The target is a DUF1476 domain-containing protein from Alphaproteobacteria. Its binding site is mostly helical, with some loop residues, and mixes charged side chains with hydrophobic ones. The binder is a nanobody, numbered sequentially along its chain rather than by an antibody scheme. All structures and binding effects here are computed, not measured.

Target sequence: MTTFNDREKGFEAKFSHDQDLQFRVRMRRNKLAGLWAAELLGLEGKAAQTYAKACCEADFEVPGDQDVIDKIRGDLTAKGIDRSDHLIQAELDRLMIVAKEEIAAEEG

Starting nanobody: QVQLVESGGGLVQPGRSLRLSCAASGYDISSDTMAWYRQAPGKQRELVASIFTSGRTYYADSVKGRFTISRDNGKNTVYLQMNSLKPEDTAVYYCNVDFSNYWGQGTQVTVSS

Structure prediction before any mutation:
């Protein structure tokens, strides 16, 4: 029996049924998206981390992506950087895959 | 790496109070969101309360007005003050950092006459 495919299938099955896991992966994705946006804003080190956490906080209570998209787009626009909601959403979708991998790799 | 140790649980009568503590080592809790979760037998683990680095807090509806999350960055410790305890609060309580998949062993809270 293949353990690699079984582990990946096991995580995706759990993810589809576990609302808290979905939430925690979304928070991780938002942190990663904040780090991506922080780089565009010229933020580094602790400032980048602080920005990323603010992105997580912005989207904490409301399902869906619009609050984090609104925050990132607004912050980029204030710095004269043009990114459409569509482009920001595309990065969120890419980072969702990364976030799932990061959470799945964490074991206490 | 990250180690989280919950304490302060116990058996109490309804209406009483408990204060849970979560001591962290290998990690500076001042830099991240901290949370308390609980899991009753046969149920999914559920978020109870969060405290963000900004100081903003969140509470599940079932505990609003009764529970208070706080942190002491000098002691690298997060607390959950639980007042007016009900039998429905019976669960193992877990501390969590940054909504990660790192969990402590938990501390049992049992509310029963």
């Amino acid at each position: 029996m293949t353990t690699f495919n079984d582990r990946e299938k096991g995580f995706e099955a759990k993810f589809s049924h576990d609302q808290d896991l979905q939430f925690r992966v979304r928070m991780r994705r938002n942190k990663l998206a904040g780090l991506w946006a922080a780089e565009l804003l010229g933020l580094e080190g602790k400032a980048a981390q602080t920005y990323a956490k603010a992105c997580c906080e912005a989207d904490f209570e409301v399902p869906g992506d619009q609050d984090v998209i609104d925050k990132i787009r607004g912050d980029l626009t204030a710095k004269g950087i043009d990114r459409s909601d569509h482009l920001i959403q595309a990065e969120l979708d890419r980072l969702m895959i990364v976030a799932k991998e990061e959470i799945a790799a964490e074991e206490g | 790496q990250v180690q989280l140790v919950e304490s302060g649980g116990g058996l109490v009568q309804p209406g009483r109070s408990l204060r849970l503590s979560c001591a962290a080592s290998g990690y500076d809790i001042s830099s991240d969101t901290m949370a308390w979760y609980r899991q009753a037998p046969g149920k999914q683990r559920e978020l109870v309360a969060s405290i963000f680095t900004s100081g903003r807090t969140y509470y599940a509806d079932s505990v609003k007005g009764r529970f208070t999350i706080s942190r002491d960055n000098g002691k690298n410790t997060v607390y959950l003050q639980m007042n007016s305890l009900k039998p429905e609060d019976t669960a193992v309580y877990y501390c969590n950092v940054d909504f990660s998949n790192y969990w402590g062993q938990g501390t049992q809270v049992t509310v029963s006459s």

Each mutant is made from, and compared with, the best design so far, which we call the working design.

## Mutant 1: position 32

In the binder's CDR1, Asp32 forms a salt bridge with target Lys53. True or false: changing aspartate 32 to glutamate boosts predicted affinity.

Result: True, and this becomes the working design. The salt bridge remains, and the longer side chain may reach the lysine more comfortably.

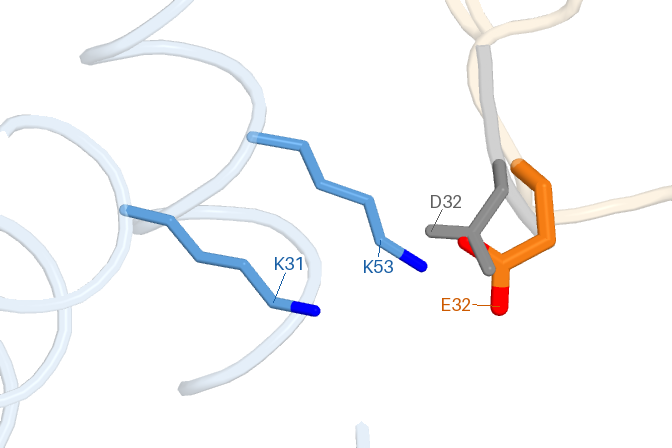
Aspartate 32 to glutamate near target Lys31 and Lys53, with the old side chain gray, the new one orange and target residues blue. In every panel, a dashed line is a polar contact in that particular model; the text counts only contacts that most of the models share.

## Mutant 2: position 53

The binder's Thr53, in CDR2, only grazes the target's Lys53. Is threonine 53 to aspartate likely to strengthen binding?

Result: No, it is predicted to be neutral, so threonine stays. The aspartate brushes target Thr50 and Lys53 without forming a salt bridge.

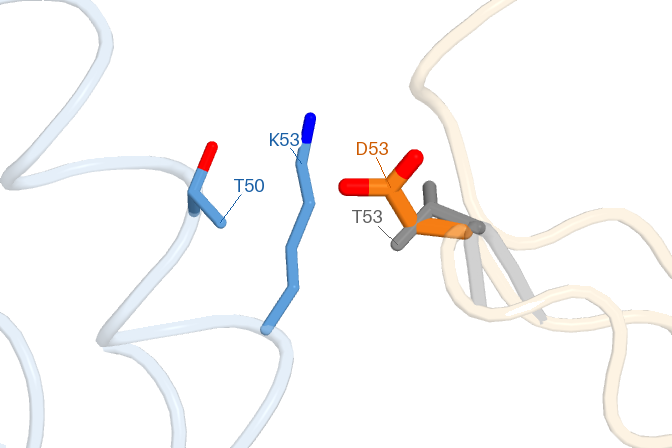
Threonine 53 to aspartate, beside target Thr50 and Lys53.

## Mutant 3: position 99

Phe99, in CDR3, nestles against target Phe23, Arg24, Met27 and Phe60. Good or bad for predicted binding: phenylalanine 99 to valine?

Result: Very bad. No reliable binding pose emerges. Valine is hydrophobic too, but probably too small to span this patch.

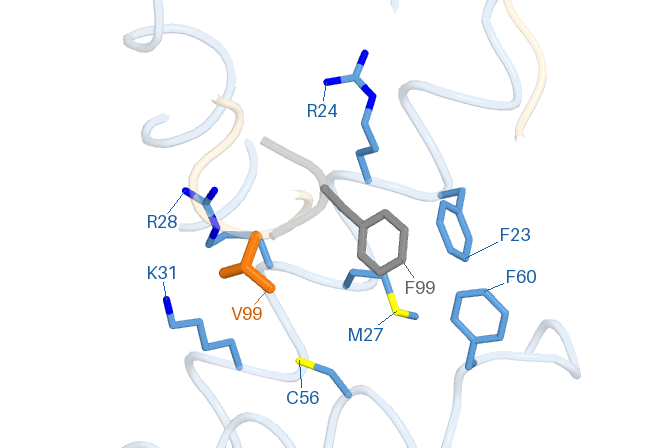
Phenylalanine 99 to valine, overlaid on the earlier pose, with target Phe23, Arg24, Met27 and Phe60.

## Mutant 4: positions 31 and 101

The backbone of Ser31 (CDR1) hydrogen-bonds to target Lys53. Asn101 (CDR3) hydrogen-bonds to target Arg24 and Glu106 and touches Ile103. Does changing serine 31 to alanine and asparagine 101 to alanine affect binding?

Result: It seems to: predicted binding weakens sharply. Both alanines keep their backbone hydrogen bonds, but asparagine's side-chain bonds and its Ile103 contact vanish. That loss is a plausible cause, though neither mutation is tested alone.

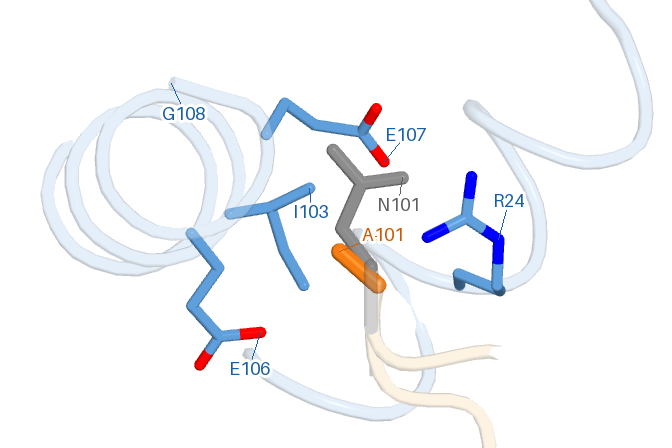
Asparagine 101 to alanine, near target Arg24, Ile103 and Glu106.

## Mutant 5: position 31

Ser31 holds target Lys53 through its backbone alone. How would serine 31 to aspartate change engagement with the target?

Result: Predicted engagement is about the same, and serine stays. Asp31 keeps the backbone bond and adds a salt bridge to target Lys46, which may be too exposed to water to be worth much.

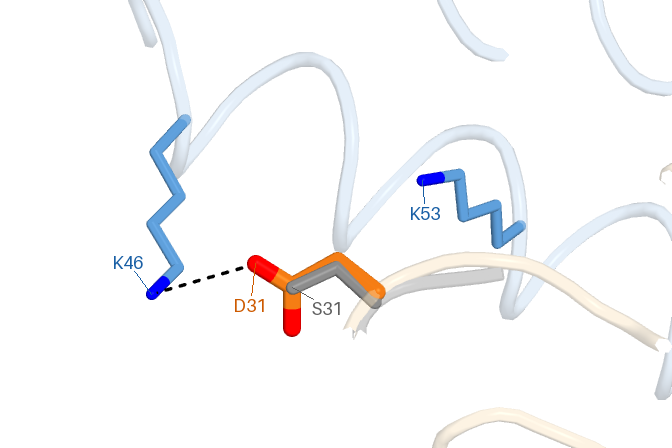
Serine 31 to aspartate, with target Lys46 and Lys53.

## Mutant 6: position 102

Tyr102, in CDR3, rests against target Glu106. True or false: tyrosine 102 to alanine raises predicted affinity.

Result: False; it goes down. Alanine makes no lasting contact, and the binder's Ser100 loses its backbone hydrogen bond to target Arg24. The ring may help hold CDR3 in place.

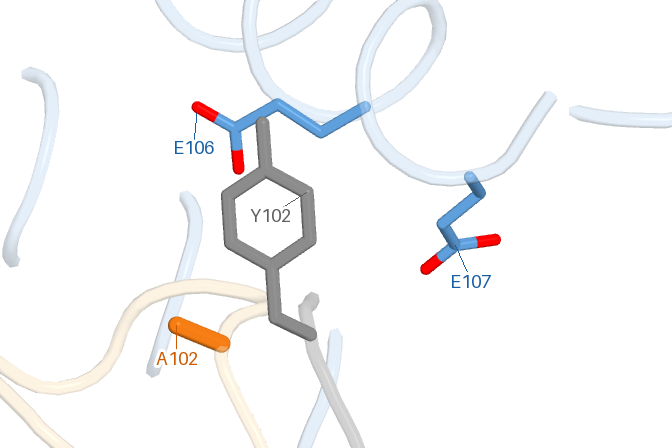
Tyrosine 102 to alanine, beside target Glu106 and Glu107.

## Mutant 7: position 53

The binder's Thr53 sits at the edge of contact with target Lys53. Is threonine 53 to tyrosine likely to strengthen binding?

Result: No, it is predicted to weaken it greatly. The complex has no dependable pose. Since the small aspartate is tolerated, the ring may simply be too bulky.

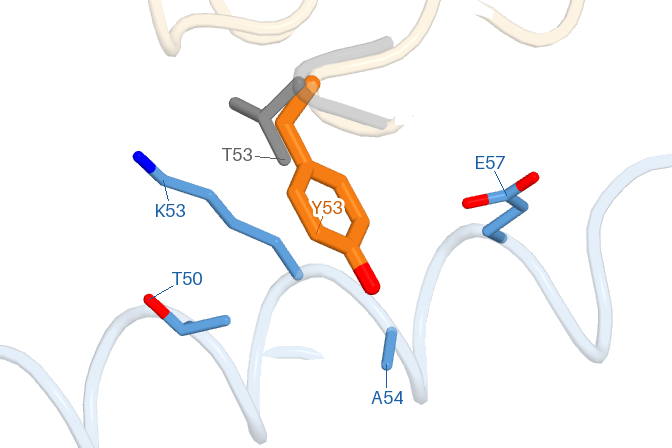
Threonine 53 to tyrosine, near target Thr50, Lys53, Ala54 and Glu57.

## Mutant 8: positions 31 and 33

In CDR1, Ser31 has its backbone bond to target Lys53, while Thr33 makes no consistent contact. Good or bad for predicted binding: serine 31 to aspartate plus threonine 33 to isoleucine?

Result: Good, and both mutations join the working design. Ile33 lies against target Lys53 and Cys56. Asp31 keeps the backbone bond, touches Lys46 and hydrogen-bonds to Thr50, although the binder's Arg56 loses its salt bridge to target Glu57. Asp31 alone is neutral, so the gain probably comes from isoleucine's hydrophobic contact or from the combination.

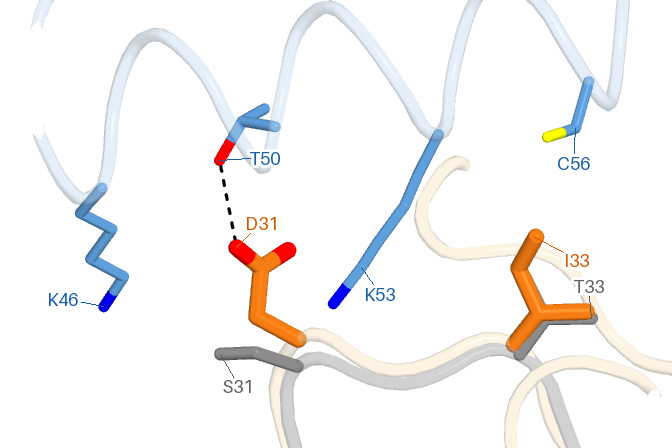
Serine 31 to aspartate and threonine 33 to isoleucine, with target Lys46, Thr50, Lys53 and Cys56.

## Mutant 9: positions 33 and 101

Ile33 touches target Lys53 and Cys56, while Asn101 hydrogen-bonds to Arg24, Glu106 and Glu107 and contacts Ile103. Do isoleucine 33 to valine and asparagine 101 to phenylalanine together affect binding?

Result: They seem to: predicted binding is far weaker, with no convincing pose. Valine has less reach and phenylalanine lacks asparagine's polar groups, so either or both could be responsible.

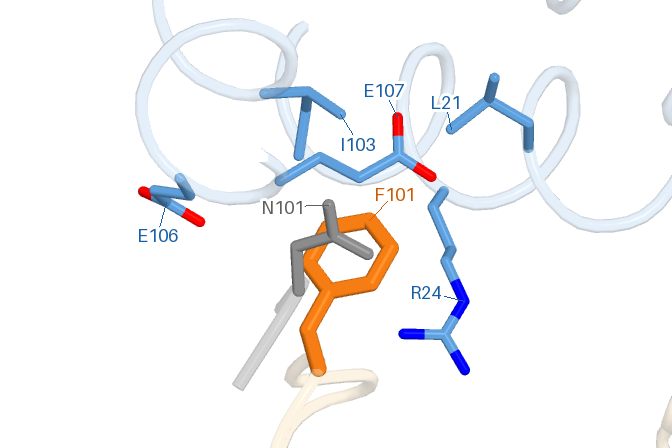
Asparagine 101 to phenylalanine, near target Arg24, Ile103, Glu106 and Glu107.

## Mutant 10: position 98

Asp98, in CDR3, forms a salt bridge with target Lys31. How would aspartate 98 to serine change engagement?

Result: Predicted engagement weakens. Serine finds no stable partner, and the binder's Asp31 slips away from target Lys46. The lost charge pair is the likely reason.

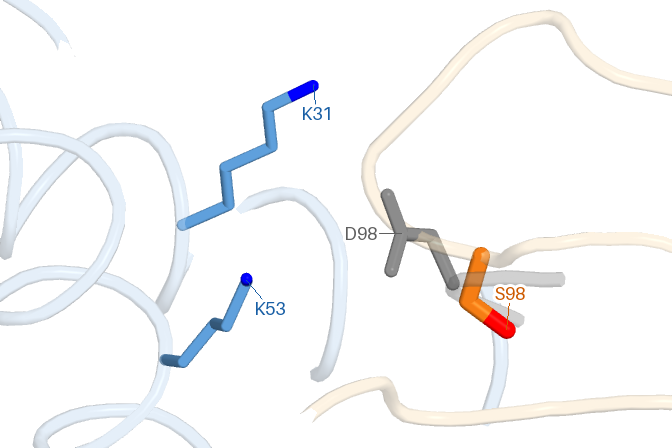
Aspartate 98 to serine, with target Lys31 and Lys53.

## Mutant 11: positions 101 and 102

Asn101 hydrogen-bonds to target Arg24, Glu106 and Glu107, and Tyr102 leans on Glu106. True or false: asparagine 101 to tyrosine with tyrosine 102 to serine boosts predicted affinity.

Result: False; it falls steeply. Tyr101 touches the same neighbors without hydrogen-bonding to them, Ser102 loses contact, and the binder's Tyr37 and Phe99 rearrange around target Arg24. Both mutations may contribute.

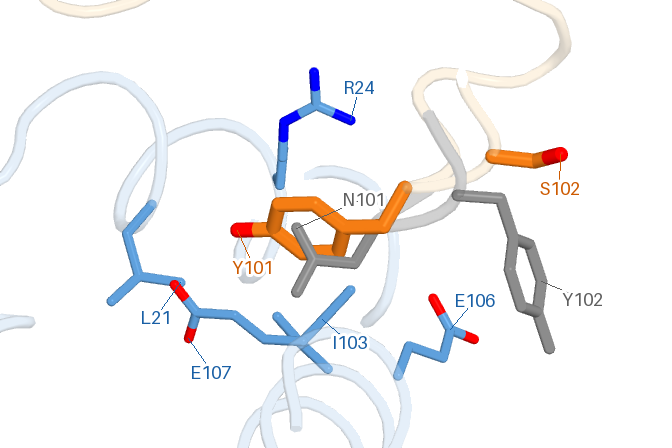
Asparagine 101 to tyrosine and tyrosine 102 to serine, near target Arg24, Ile103, Glu106 and Glu107.

## Mutant 12: positions 52 and 58

In CDR2, Phe52 contacts target Glu57 and Phe60, and Tyr58 also meets Phe60. Is phenylalanine 52 to tyrosine with tyrosine 58 to glutamate likely to strengthen binding?

Result: No, the prediction is roughly neutral, and neither is kept. Positions 52, 58 and 99 all loosen their hold on target Phe60. The binder's Arg56 moves onto it, perhaps compensating, while giving up its salt bridge to Glu61.

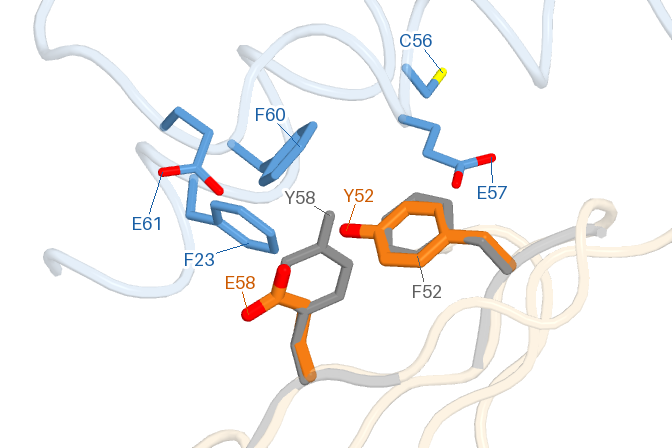
Phenylalanine 52 to tyrosine and tyrosine 58 to glutamate, with target Glu57, Phe60 and Glu61.

## Mutant 13: position 98

Asp98 pairs with the positive charge of target Lys31. Good or bad for predicted binding: aspartate 98 to tryptophan?

Result: Very bad. Tryptophan touches target Met27, Lys31 and Cys56, but the nanobody sits differently. Like serine, it cannot make the salt bridge, and its bulk probably adds to the damage.

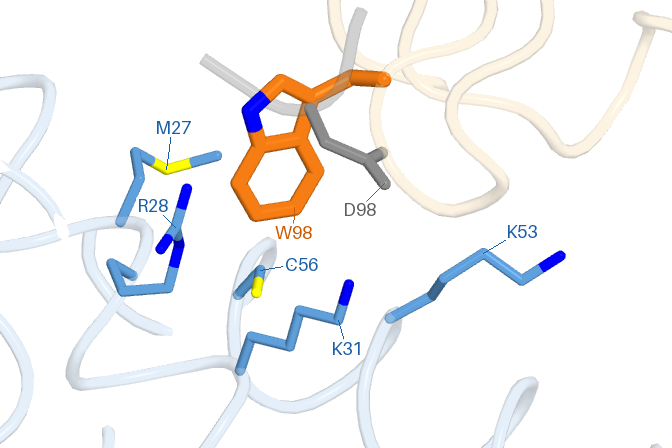
Aspartate 98 to tryptophan, near target Met27, Lys31 and Cys56.

## Mutant 14: position 53

In the current working design, the binder's Thr53 sits firmly against target Lys53. Does threonine 53 to aspartate affect binding now?

Result: It seems to: predicted binding improves, and Asp53 is carried forward. It still touches the lysine, despite the like charge of target Glu57 nearby. Elsewhere in CDR2, Arg56 switches its salt bridge from Glu61 to Glu57, Tyr58 hydrogen-bonds to Glu57 and Ser50 reaches Phe60. Asp31 and Ile33 lose touch with Lys46 and Cys56, respectively.

This mutation is neutral in mutant 2, so the intervening CDR1 changes may let CDR2 settle more favorably around it.

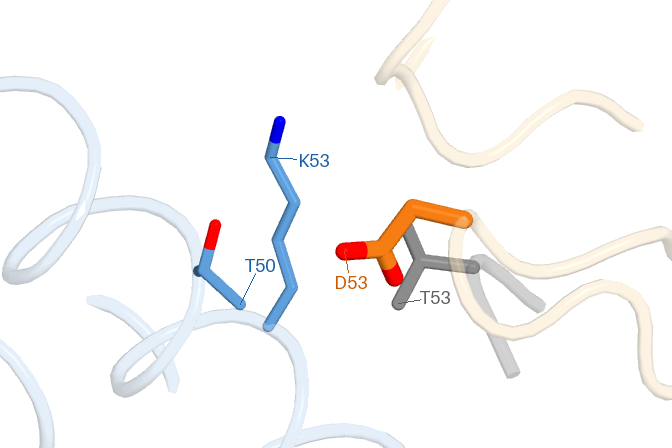
Threonine 53 to aspartate, with target Thr50 and Lys53.

## Mutant 15: position 99

Phe99 covers target Phe23, Arg24, Met27 and Phe60. How would phenylalanine 99 to alanine change engagement?

Result: Predicted engagement drops sharply. As with valine, no trustworthy pose is found, suggesting that the large ring anchors the interface.

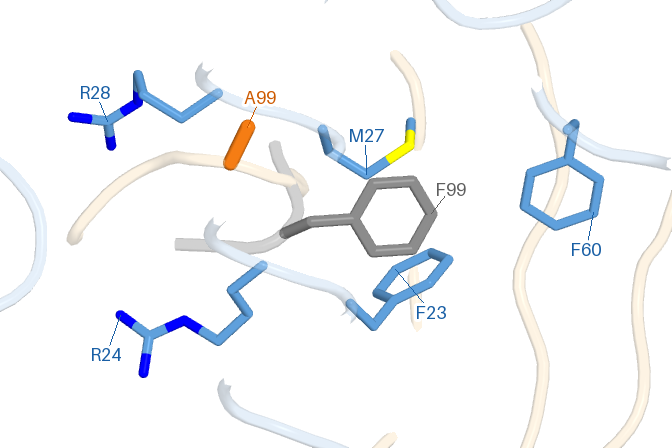
Phenylalanine 99 to alanine, near target Phe23, Arg24, Met27 and Phe60.

## Mutant 16: positions 32 and 58

Glu32 now only skims target Lys53, while Tyr58 hydrogen-bonds to Glu57 and contacts Phe60 and Glu61. True or false: glutamate 32 to serine with tyrosine 58 to valine raises predicted affinity.

Result: False; it falls a long way. Ser32 still skims the lysine, but Val58 loses Glu57, and the binder's Asp98 leaves target Lys31 for Lys53. Either mutation could drive this disruption.

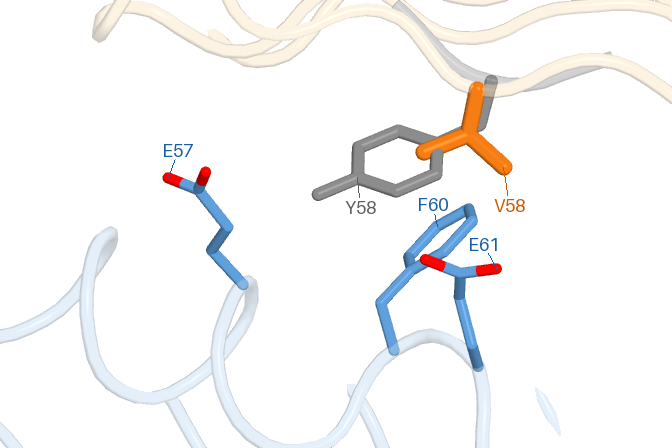
Tyrosine 58 to valine, beside target Glu57, Phe60 and Glu61.

## Mutant 17: position 52

Phe52 lies across target Cys56, Glu57 and Phe60. Is phenylalanine 52 to tryptophan likely to strengthen binding?

Result: No, it is predicted to be about neutral, so phenylalanine stays. The larger ring meets the same residues, while the binder's Ser50 and Arg56 lose some contact.

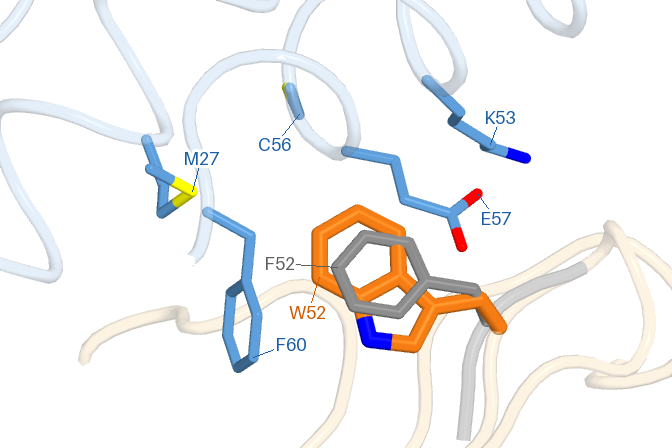
Phenylalanine 52 to tryptophan, with target Cys56, Glu57 and Phe60.

## What the target wants

The best design is mutant 14, carrying Asp31, Glu32, Ile33 and Asp53. It has a confidently modelled interface and is predicted to bind far better than the starting nanobody.

Final sequence: QVQLVESGGGLVQPGRSLRLSCAASGYDISDEIMAWYRQAPGKQRELVASIFDSGRTYYADSVKGRFTISRDNGKNTVYLQMNSLKPEDTAVYYCNVDFSNYWGQGTQVTVSS

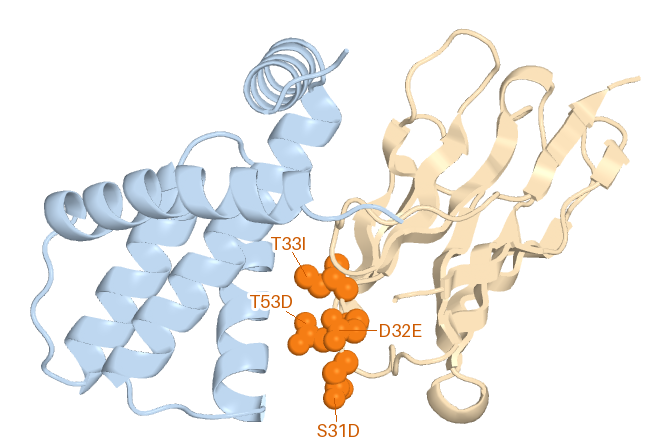
The final complex, with the target pale blue, the binder pale orange and side chains that differ from the start as orange spheres.

The predictions favor keeping CDR3 intact: Phe99 on the target's Phe23, Met27 and Phe60 patch, an acid at 98 facing Lys31, and Tyr102 against Glu106. Asn101 appears to suit target Arg24 and Glu106, though it is only ever replaced alongside another mutation. Framework residues Tyr37, Leu47 and Trp103 also touch the target but are untested.

Around the target's Lys46, Lys53 and Cys56, the predictions favor acidic side chains at binder positions 31, 32 and 53, together with a hydrophobic isoleucine at 33. Context matters, since Asp31 is neutral alone and Asp53 helps only after CDR1 changes further. Facing target Glu57 and Phe60, position 52 accepts different aromatic rings, while Ser54, Arg56 and Tyr58 supply polar partners for the glutamate.

The changes to avoid, by these predictions, are shrinking Phe99 or Tyr102, removing the charge at 98, and putting a bulky ring at 53 or 98.